The target was a c-type cytochrome from Sphingobacterium.

Target sequence: MTVLNVSYTNFSKALFETKCSSCHATGRSASGRWTFSGYISVKDNIAKINNAVLVTKSMPLGSSLSAKEIELLDAWIKRNSPEN

Starting minibinder sequence: QSRREAERVRRAVIAEVRRILKNGLPPSARRLGYPPSVVAQAFDVARKMLKLLRQPDNSLEDIKIKIDMLRDSPSYAAKILYPILLARFRAAQ

Predicted structure:
Amino acid sequence: MTVLNVSYTNFSKALFETKCSSCHATGRSASGRWTFSGYISVKDNIAKINNAVLVTKSMPLGSSLSAKEIELLDAWIKRNSPEN
Amino acid sequence: QSRREAERVRRAVIAEVRRILKNGLPPSARRLGYPPSVVAQAFDVARKMLKLLRQPDNSLEDIKIKIDMLRDSPSYAAKILYPILLARFRAAQ
């Protein structure tokens, strides 16, 4: 995928599963801050995700995004975070 | 009441994070002889924890959640920091 066609299905789902779900999935320590449970939960919390990951860079804890992952995540959010 | 306690606890945990960033891991953890790459990762995690803990509107529960994220992180470096910060959280209460 490219910055022009990046979507939840082709990119962001796998990113969040890899980087976020250990803390944010239902029943995990950070689920109360926001819960990772699928596209709708991500879309509803996109401003928190953008701020924590791209602006303040306080997340993820214990891992990091590559330059390409940052570029694609930023592009996806700027495209209004399409599911497909 | 709970806000005053939360502020005291937040300051205590922040102070421990700052101490780690300035002085390195405390003696008990340093004696375990972690590789330099693991120690560097722990400093990266500590810097992120400092950002999280400095956010406004920290309740005692919010502080605990932020510390518990270290437990749930897949990072070994985060797991090193977890007992250190949890102990400080408990001691400050």
């Amino acid at each position: 995928m490219t910055v022009l066609n990046v979507s939840y299905t082709n990119f962001s789902k796998a990113l969040f599963e890899t980087k976020c779900s250990s803390c944010h999935a239902t029943g995990r320590s950070a689920s109360g801050r926001w819960t990772f449970s699928g596209y709708i939960s991500v879309k509803d919390n996109i401003a928190k995700i953008n701020n924590a990951v791209l602006v303040t860079k306080s997340m993820p804890l214990g891992s990091s995004l590559s330059a390409k992952e940052i570029e694609l995540l930023d592009a996806w959010i700027k495209r209004n975070s399409p599911e497909n | 009441q709970s806000r005053r306690e939360a502020e005291r606890v937040r300051r205590a945990v922040i102070a421990e994070v700052r101490r780690i960033l300035k002085n390195g891991l405390p003696p008990s953890a340093r004696r375990l002889g972690y590789p330099p790459s693991v120690v560097a990762q722990a400093f990266d995690v500590a810097r992120k924890m400092l950002k999280l803990l400095r956010q406004p509107d920290n309740s005692l529960e919010d502080i605990k959640i932020k510390i518990d994220m270290l437990r749930d992180s897949p990072s070994y470096a985060a797991k090193i920091l977890y007992p250190i910060l949890l102990a400080r959280f408990r001691a400050a209460q």

All structures and binding outcomes described here were computed, not measured.

The first variant combined Met69Ile and Ser75Gln. In the starting binder, Met69 on helix 4 packed against the target's Ala30, Arg33, Met59 and Leu61, while Ser75, in the following loop, rested on target Gly62. It seemed from the prediction that this variant would bind far less strongly than the running best, at this point the starting design. No reliable complex emerged. Branched isoleucine may have lacked methionine's reach, although the glutamine could also have been responsible.

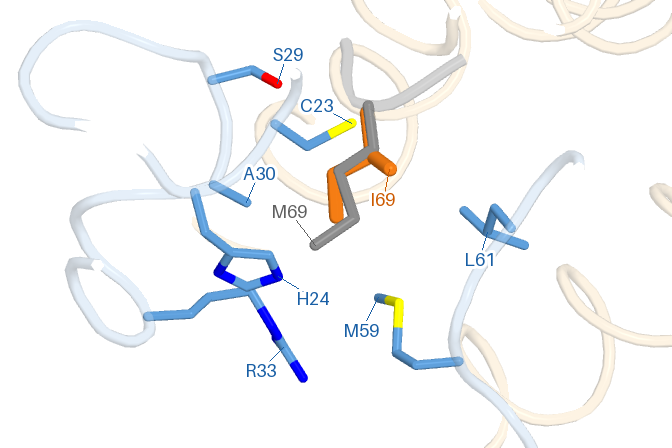
Met69Ile near target Ala30, Arg33, Met59 and Leu61, with the old side chain gray, the new one orange and target residues blue. In every panel, a dashed line is a polar contact in that particular model; some don't hold up in repeat predictions, and the text doesn't count them.

Ser73Trp replaced a helix 4 serine that hydrogen-bonded to the backbone of target Leu61. The mutant was expected to bind much less avidly than the running best. It could not be placed on the target with confidence. Tryptophan removed the hydroxyl and probably demanded more room than the site offered.

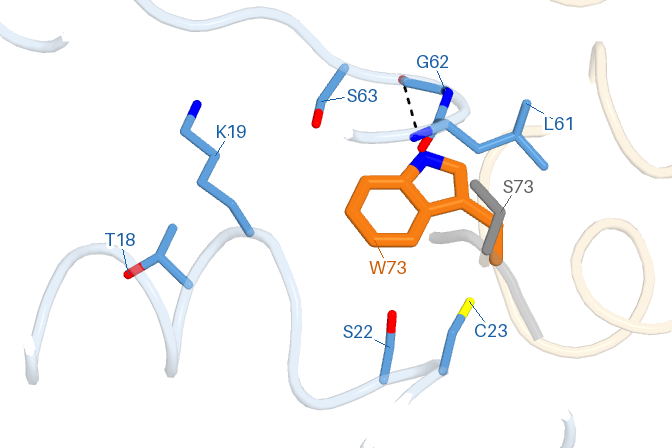
Ser73Trp near target Ser22, Cys23, Leu61 and Gly62.

Met69Glu changed only the methionine lying among target Ala30, Arg33, Met59 and Leu61. The computed verdict was greatly reduced binding. The model found no dependable arrangement. Despite the nearby arginine, a carboxylate was probably costly to bury among largely nonpolar neighbors.

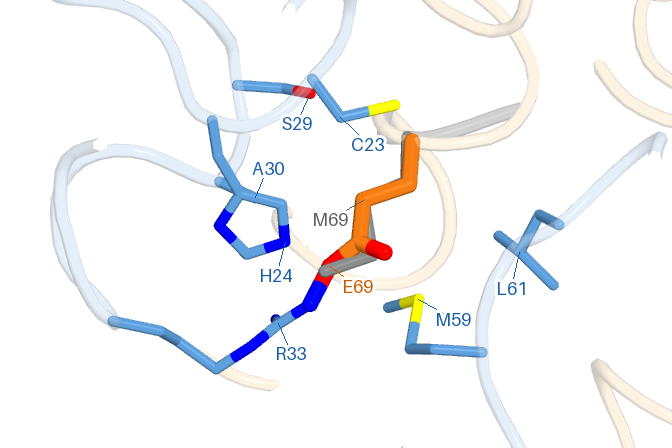
Met69Glu near target Ala30, Arg33, Met59 and Leu61.

Lys51Arg, Leu52Pro and Asp68Ser came together. On helix 3, Lys51 hydrogen-bonded to the target's Thr56 backbone and lay against Ser58, while Leu52 packed on target Ser58, Met59 and Leu61. Asp68, on helix 4, only grazed target Ser29. Predicted binding appeared weaker than that of the running best. Arg51 lay against target Lys57 without the Thr56 bond, Pro52 no longer reached Met59, and Ser68 remained marginal. Binder Lys48 also lost its bonds to the target backbone at Pro60 and Ser63. Proline may have distorted the helix, but its effect was not isolated.

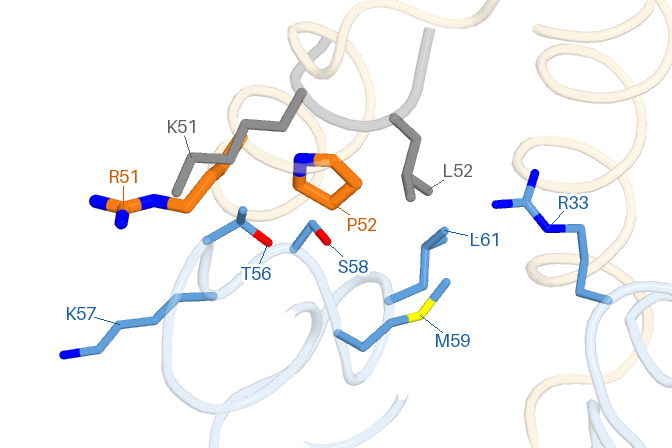
Leu52Pro and Lys51Arg beside target residues Thr56 to Met59 and Leu61.

Leu52Met, Asp72Ser and Ser75Gly altered the leucine on target Ser58, Met59 and Leu61, the serine on Gly62, and a well-connected aspartate on helix 4. Asp72 formed a salt bridge with target Arg28, hydrogen-bonded to Ser29's side chain and backbone, packed on Cys23 and bonded through the backbone to Ser22. The mutant was predicted to bind far less avidly than the running best. Its placement was unresolved. Losing the carboxylate was a plausible cause, though either companion substitution could have contributed.

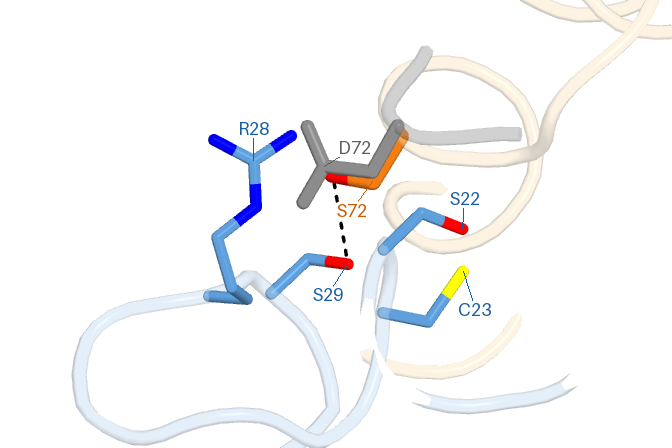
Asp72Ser near target Ser22, Cys23, Arg28 and Ser29.

Gln55Asn and Asp72Glu changed a loop glutamine that brushed target Arg33 and Ser58, and the aspartate paired with target Arg28. The modelled verdict was reduced binding. Asn55 made no lasting contact. Glu72 kept the salt bridge and the Ser29 bonds but lost target Ser22 and Cys23. New contacts elsewhere, including a salt bridge from binder Asp62 to target Arg33, evidently did not compensate. Side-chain length, as well as charge, may have mattered at position 72.

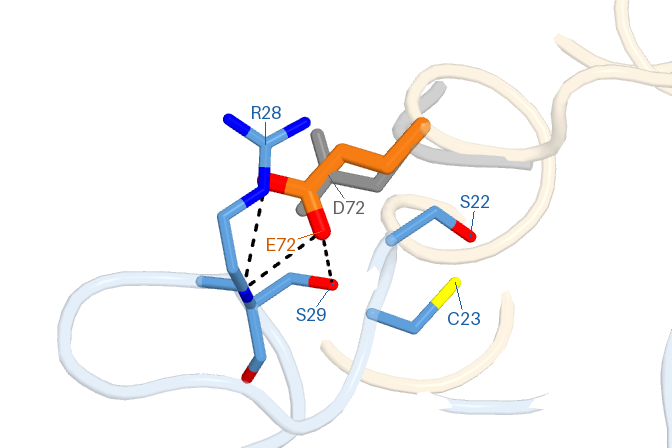
Asp72Glu near target Ser22, Cys23, Arg28 and Ser29.

Ser73Phe returned to the serine bonded to the target's Leu61 backbone. This variant seemed, by prediction, to bind much less strongly than the running best. As with tryptophan, no credible complex formed, suggesting that a small polar residue suited this spot better than an aromatic ring.

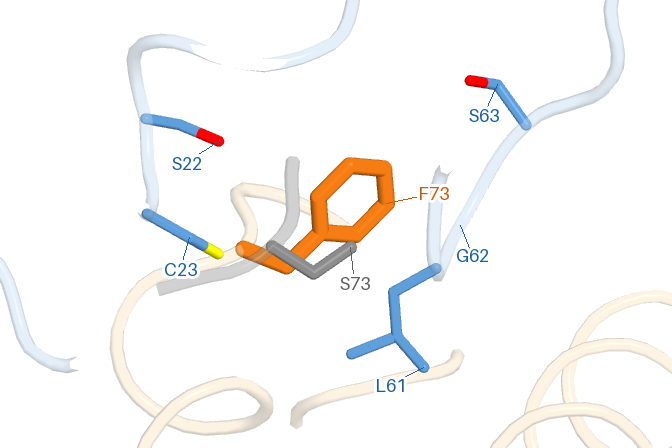
Ser73Phe near target Ser22, Cys23, Leu61 and Gly62.

The next variant carried Lys48Asn, Leu52Met and Leu70Phe. Lys48, on helix 3, lay against target Ser58 and hydrogen-bonded to the backbone of Pro60 and Ser63. Leu52 packed on the same target loop, and Leu70, on helix 4, skimmed its Leu61. The mutant was expected to bind far less avidly than the running best. No trustworthy structure of the pair was obtained. Asparagine may have been too short to reach lysine's partners, but the substitutions could not be judged separately.

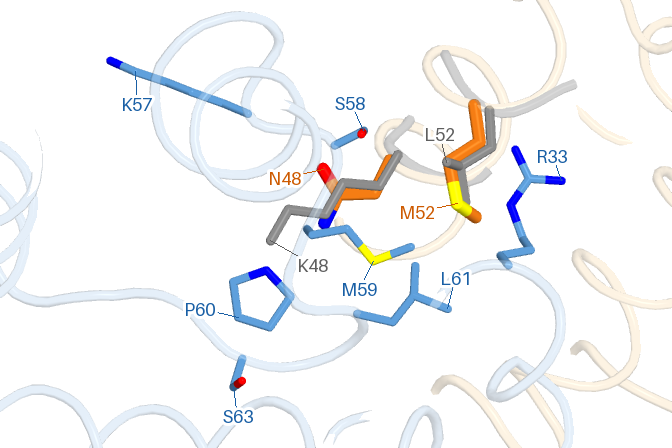
Lys48Asn and Leu52Met beside target Ser58, Met59, Pro60, Leu61 and Ser63.

Lys48Arg, Leu52Lys and Met69Tyr replaced the lysine bonded to the target's Pro60 and Ser63 backbone and both residues packing on target Met59. The predicted verdict was sharply reduced binding. The binder found no convincing position. A charge at 52 and a rigid ring at 69 could each have disrupted nonpolar packing around target Met59 and Leu61.

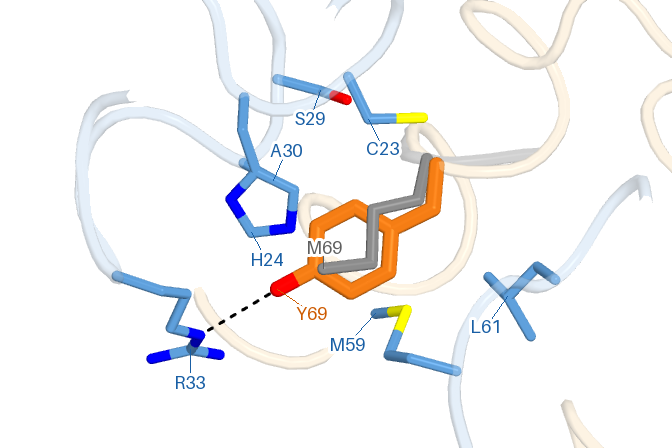
Met69Tyr near target Ala30, Arg33, Met59 and Leu61.

Leu52Ala and Asp72Asn altered the leucine against target Ser58, Met59 and Leu61 and the aspartate holding Arg28 and Ser29. It seemed that the modelled variant bound far less strongly than the running best. Its docking was uncertain. Alanine offered little packing surface, and asparagine kept aspartate's shape without its charge, so either loss might have sufficed.

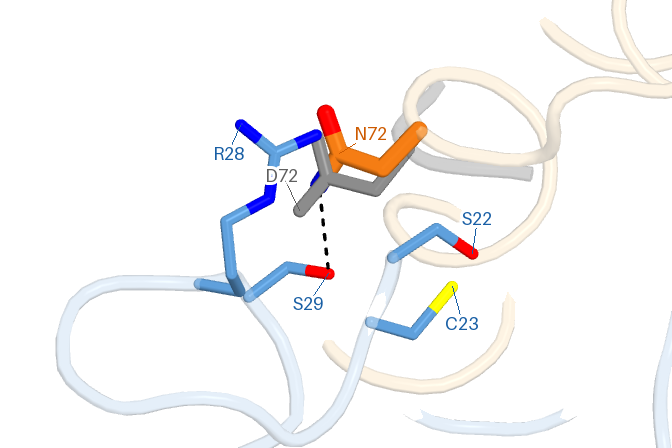
Asp72Asn near target Ser22, Cys23, Arg28 and Ser29.

Ser75Leu changed the loop serine resting on target Gly62. The mutant was predicted to bind less avidly than the running best. Leu75 still touched Gly62, but binder Ser73 lost its bond to the target's Leu61 backbone, and binder Lys48 exchanged its bond to target Ser63 for one to Ser64. The larger side chain may have nudged this target loop out of register.

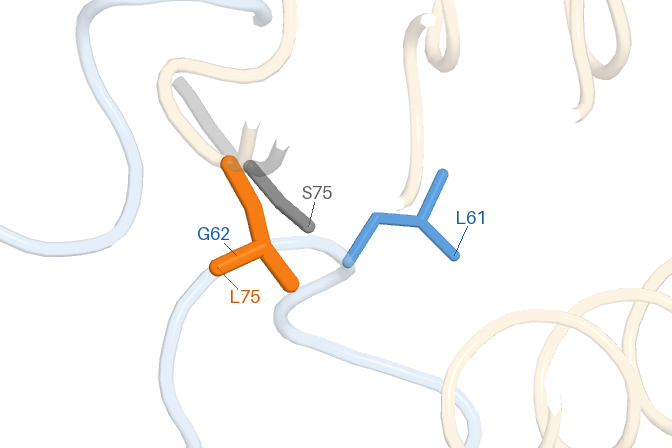
Ser75Leu beside target Leu61 and Gly62.

Lys48Glu, Leu52Met and Ile65Leu replaced the lysine bonded to target Pro60 and Ser63, the leucine on Ser58, Met59 and Leu61, and a helix 4 isoleucine against Arg33. The computed verdict was greatly reduced binding. No well-defined complex resulted. Glutamate cannot donate hydrogen bonds to backbone carbonyls as lysine does, which offered one explanation. Leu52Met had again accompanied a steep decline, but was never tested alone.

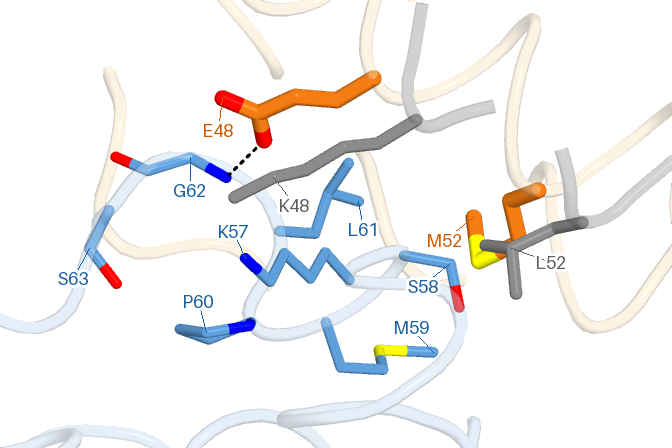
Lys48Glu and Leu52Met beside target residues Lys57 to Ser63.

Gln55Glu changed the loop glutamine that lightly touched target Arg33 and Ser58. It seemed from the prediction that this variant would bind more strongly than the running best. Glu55 formed a salt bridge with Arg33, and the likely benefit was a complementary charge added with little change in shape. Binder Val45 and Leu70 also settled onto target Leu61 as Met69 left it. This variant became the running best.

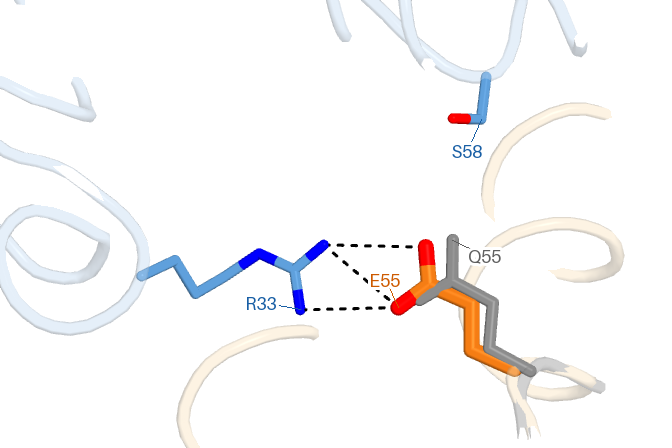
Gln55Glu near target Arg33 and Ser58.

Lys66Tyr and Pro74Lys were added to the Glu55 design. Lys66, on helix 4, held its positive charge near target Arg33, and Pro74, in the following loop, had only slight contact with target Ser22. The mutant was expected to bind more avidly than the running best. Tyr66 packed against Arg33 and hydrogen-bonded to it, while Lys74 lay against Ser22. Replacing repulsion with a favorable contact probably helped, though the credit could not be divided. Both substitutions were carried forward.

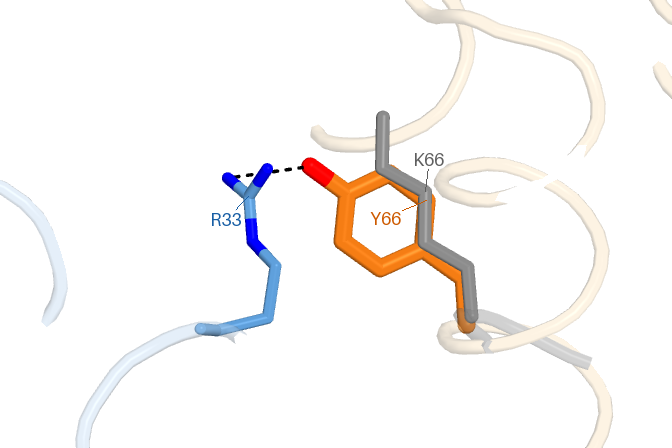
Lys66Tyr beside target Arg33.

Lys48Arg and Lys51Ser changed the helix 3 lysines that flanked target Ser58 and bonded to the target backbone, Lys48 at Pro60 and Ser63 and Lys51 at Thr56. The modelled verdict was much reduced binding. Arg48 preserved the lysine's contacts, whereas Ser51 scarcely reached Thr56 or Ser58. This pointed to the shortened side chain at 51, without clearing the arginine. The running best stood.

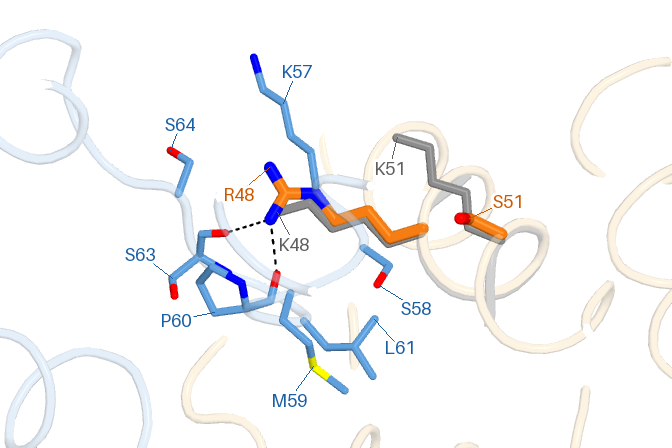
Lys48Arg and Lys51Ser beside target Lys57, Ser58, Pro60 and Ser63.

Gln41Leu, Asp44Glu and Val45Thr all lay on helix 3. Gln41 and Asp44 had no persistent target contact, and Val45 by now only brushed target Leu61 and Gly62. Predicted binding appeared stronger than that of the running best. Leu41 packed on target Gly62 and Ser63, while Glu44 merely grazed Ser63 and Ser64. Thr45 packed on Leu61 and Gly62 and hydrogen-bonded to the Gly62 backbone, as valine's similarly shaped side chain could not. Binder Lys51 gained a bond to the target's Lys57 backbone. Together the substitutions probably extended the helix's hold on this loop, and all were kept.

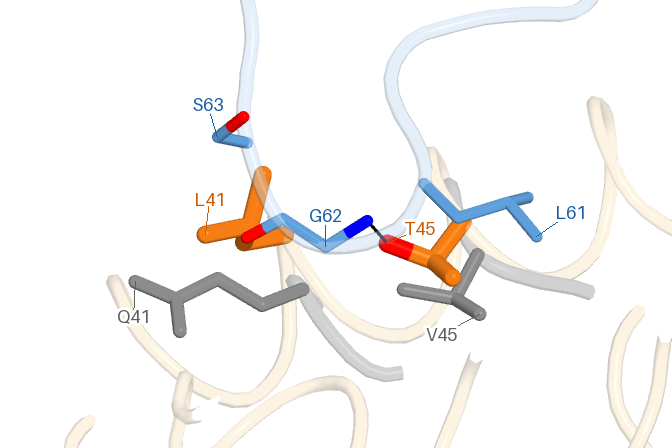
Val45Thr and Gln41Leu beside target Leu61, Gly62 and Ser63.

The best design overall carried Gln41Leu, Asp44Glu, Val45Thr, Gln55Glu, Lys66Tyr and Pro74Lys. It had a confidently modelled interface and was predicted to bind far better than the starting design.

Final sequence: QSRREAERVRRAVIAEVRRILKNGLPPSARRLGYPPSVVALAFETARKMLKLLREPDNSLEDIKIYIDMLRDSKSYAAKILYPILLARFRAAQ

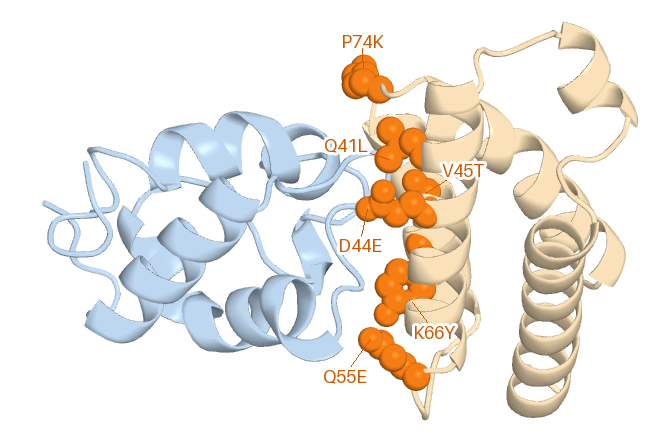
The whole final complex, with the target pale blue, the binder pale orange and side chains that differ from the start as orange spheres.

The predictions favored a binder that gripped the target loop from Thr56 to Ser63 in two ways. Nonpolar Met49, Leu52, Met69 and Leu70 gathered around the target's Leu61, with Leu52 and Met69 also covering Met59, and Leu41 extended the packing to Gly62 and Ser63. Hydrogen-bond donors met the loop's backbone: long lysines at binder positions 48 and 51, and small hydroxyl residues at 45 and 75.

The target's arginines were best met by acidic or neutral partners. Binder Asp72 suited Arg28 and Ser29, while Ile65 and Tyr66 lay against Arg33. Glu55 improved predicted binding when it paired with Arg33, although Asp62 supplied that salt bridge in the final model.

The predictions argued against aromatic rings at binder position 73, a negative charge at 69 and a bulky leucine at 75. Less certainly, because these changes came in combinations, they also disfavored shortening Lys48 or Lys51, replacing Leu52, altering the length or charge of Asp72, and keeping a positive charge beside target Arg33.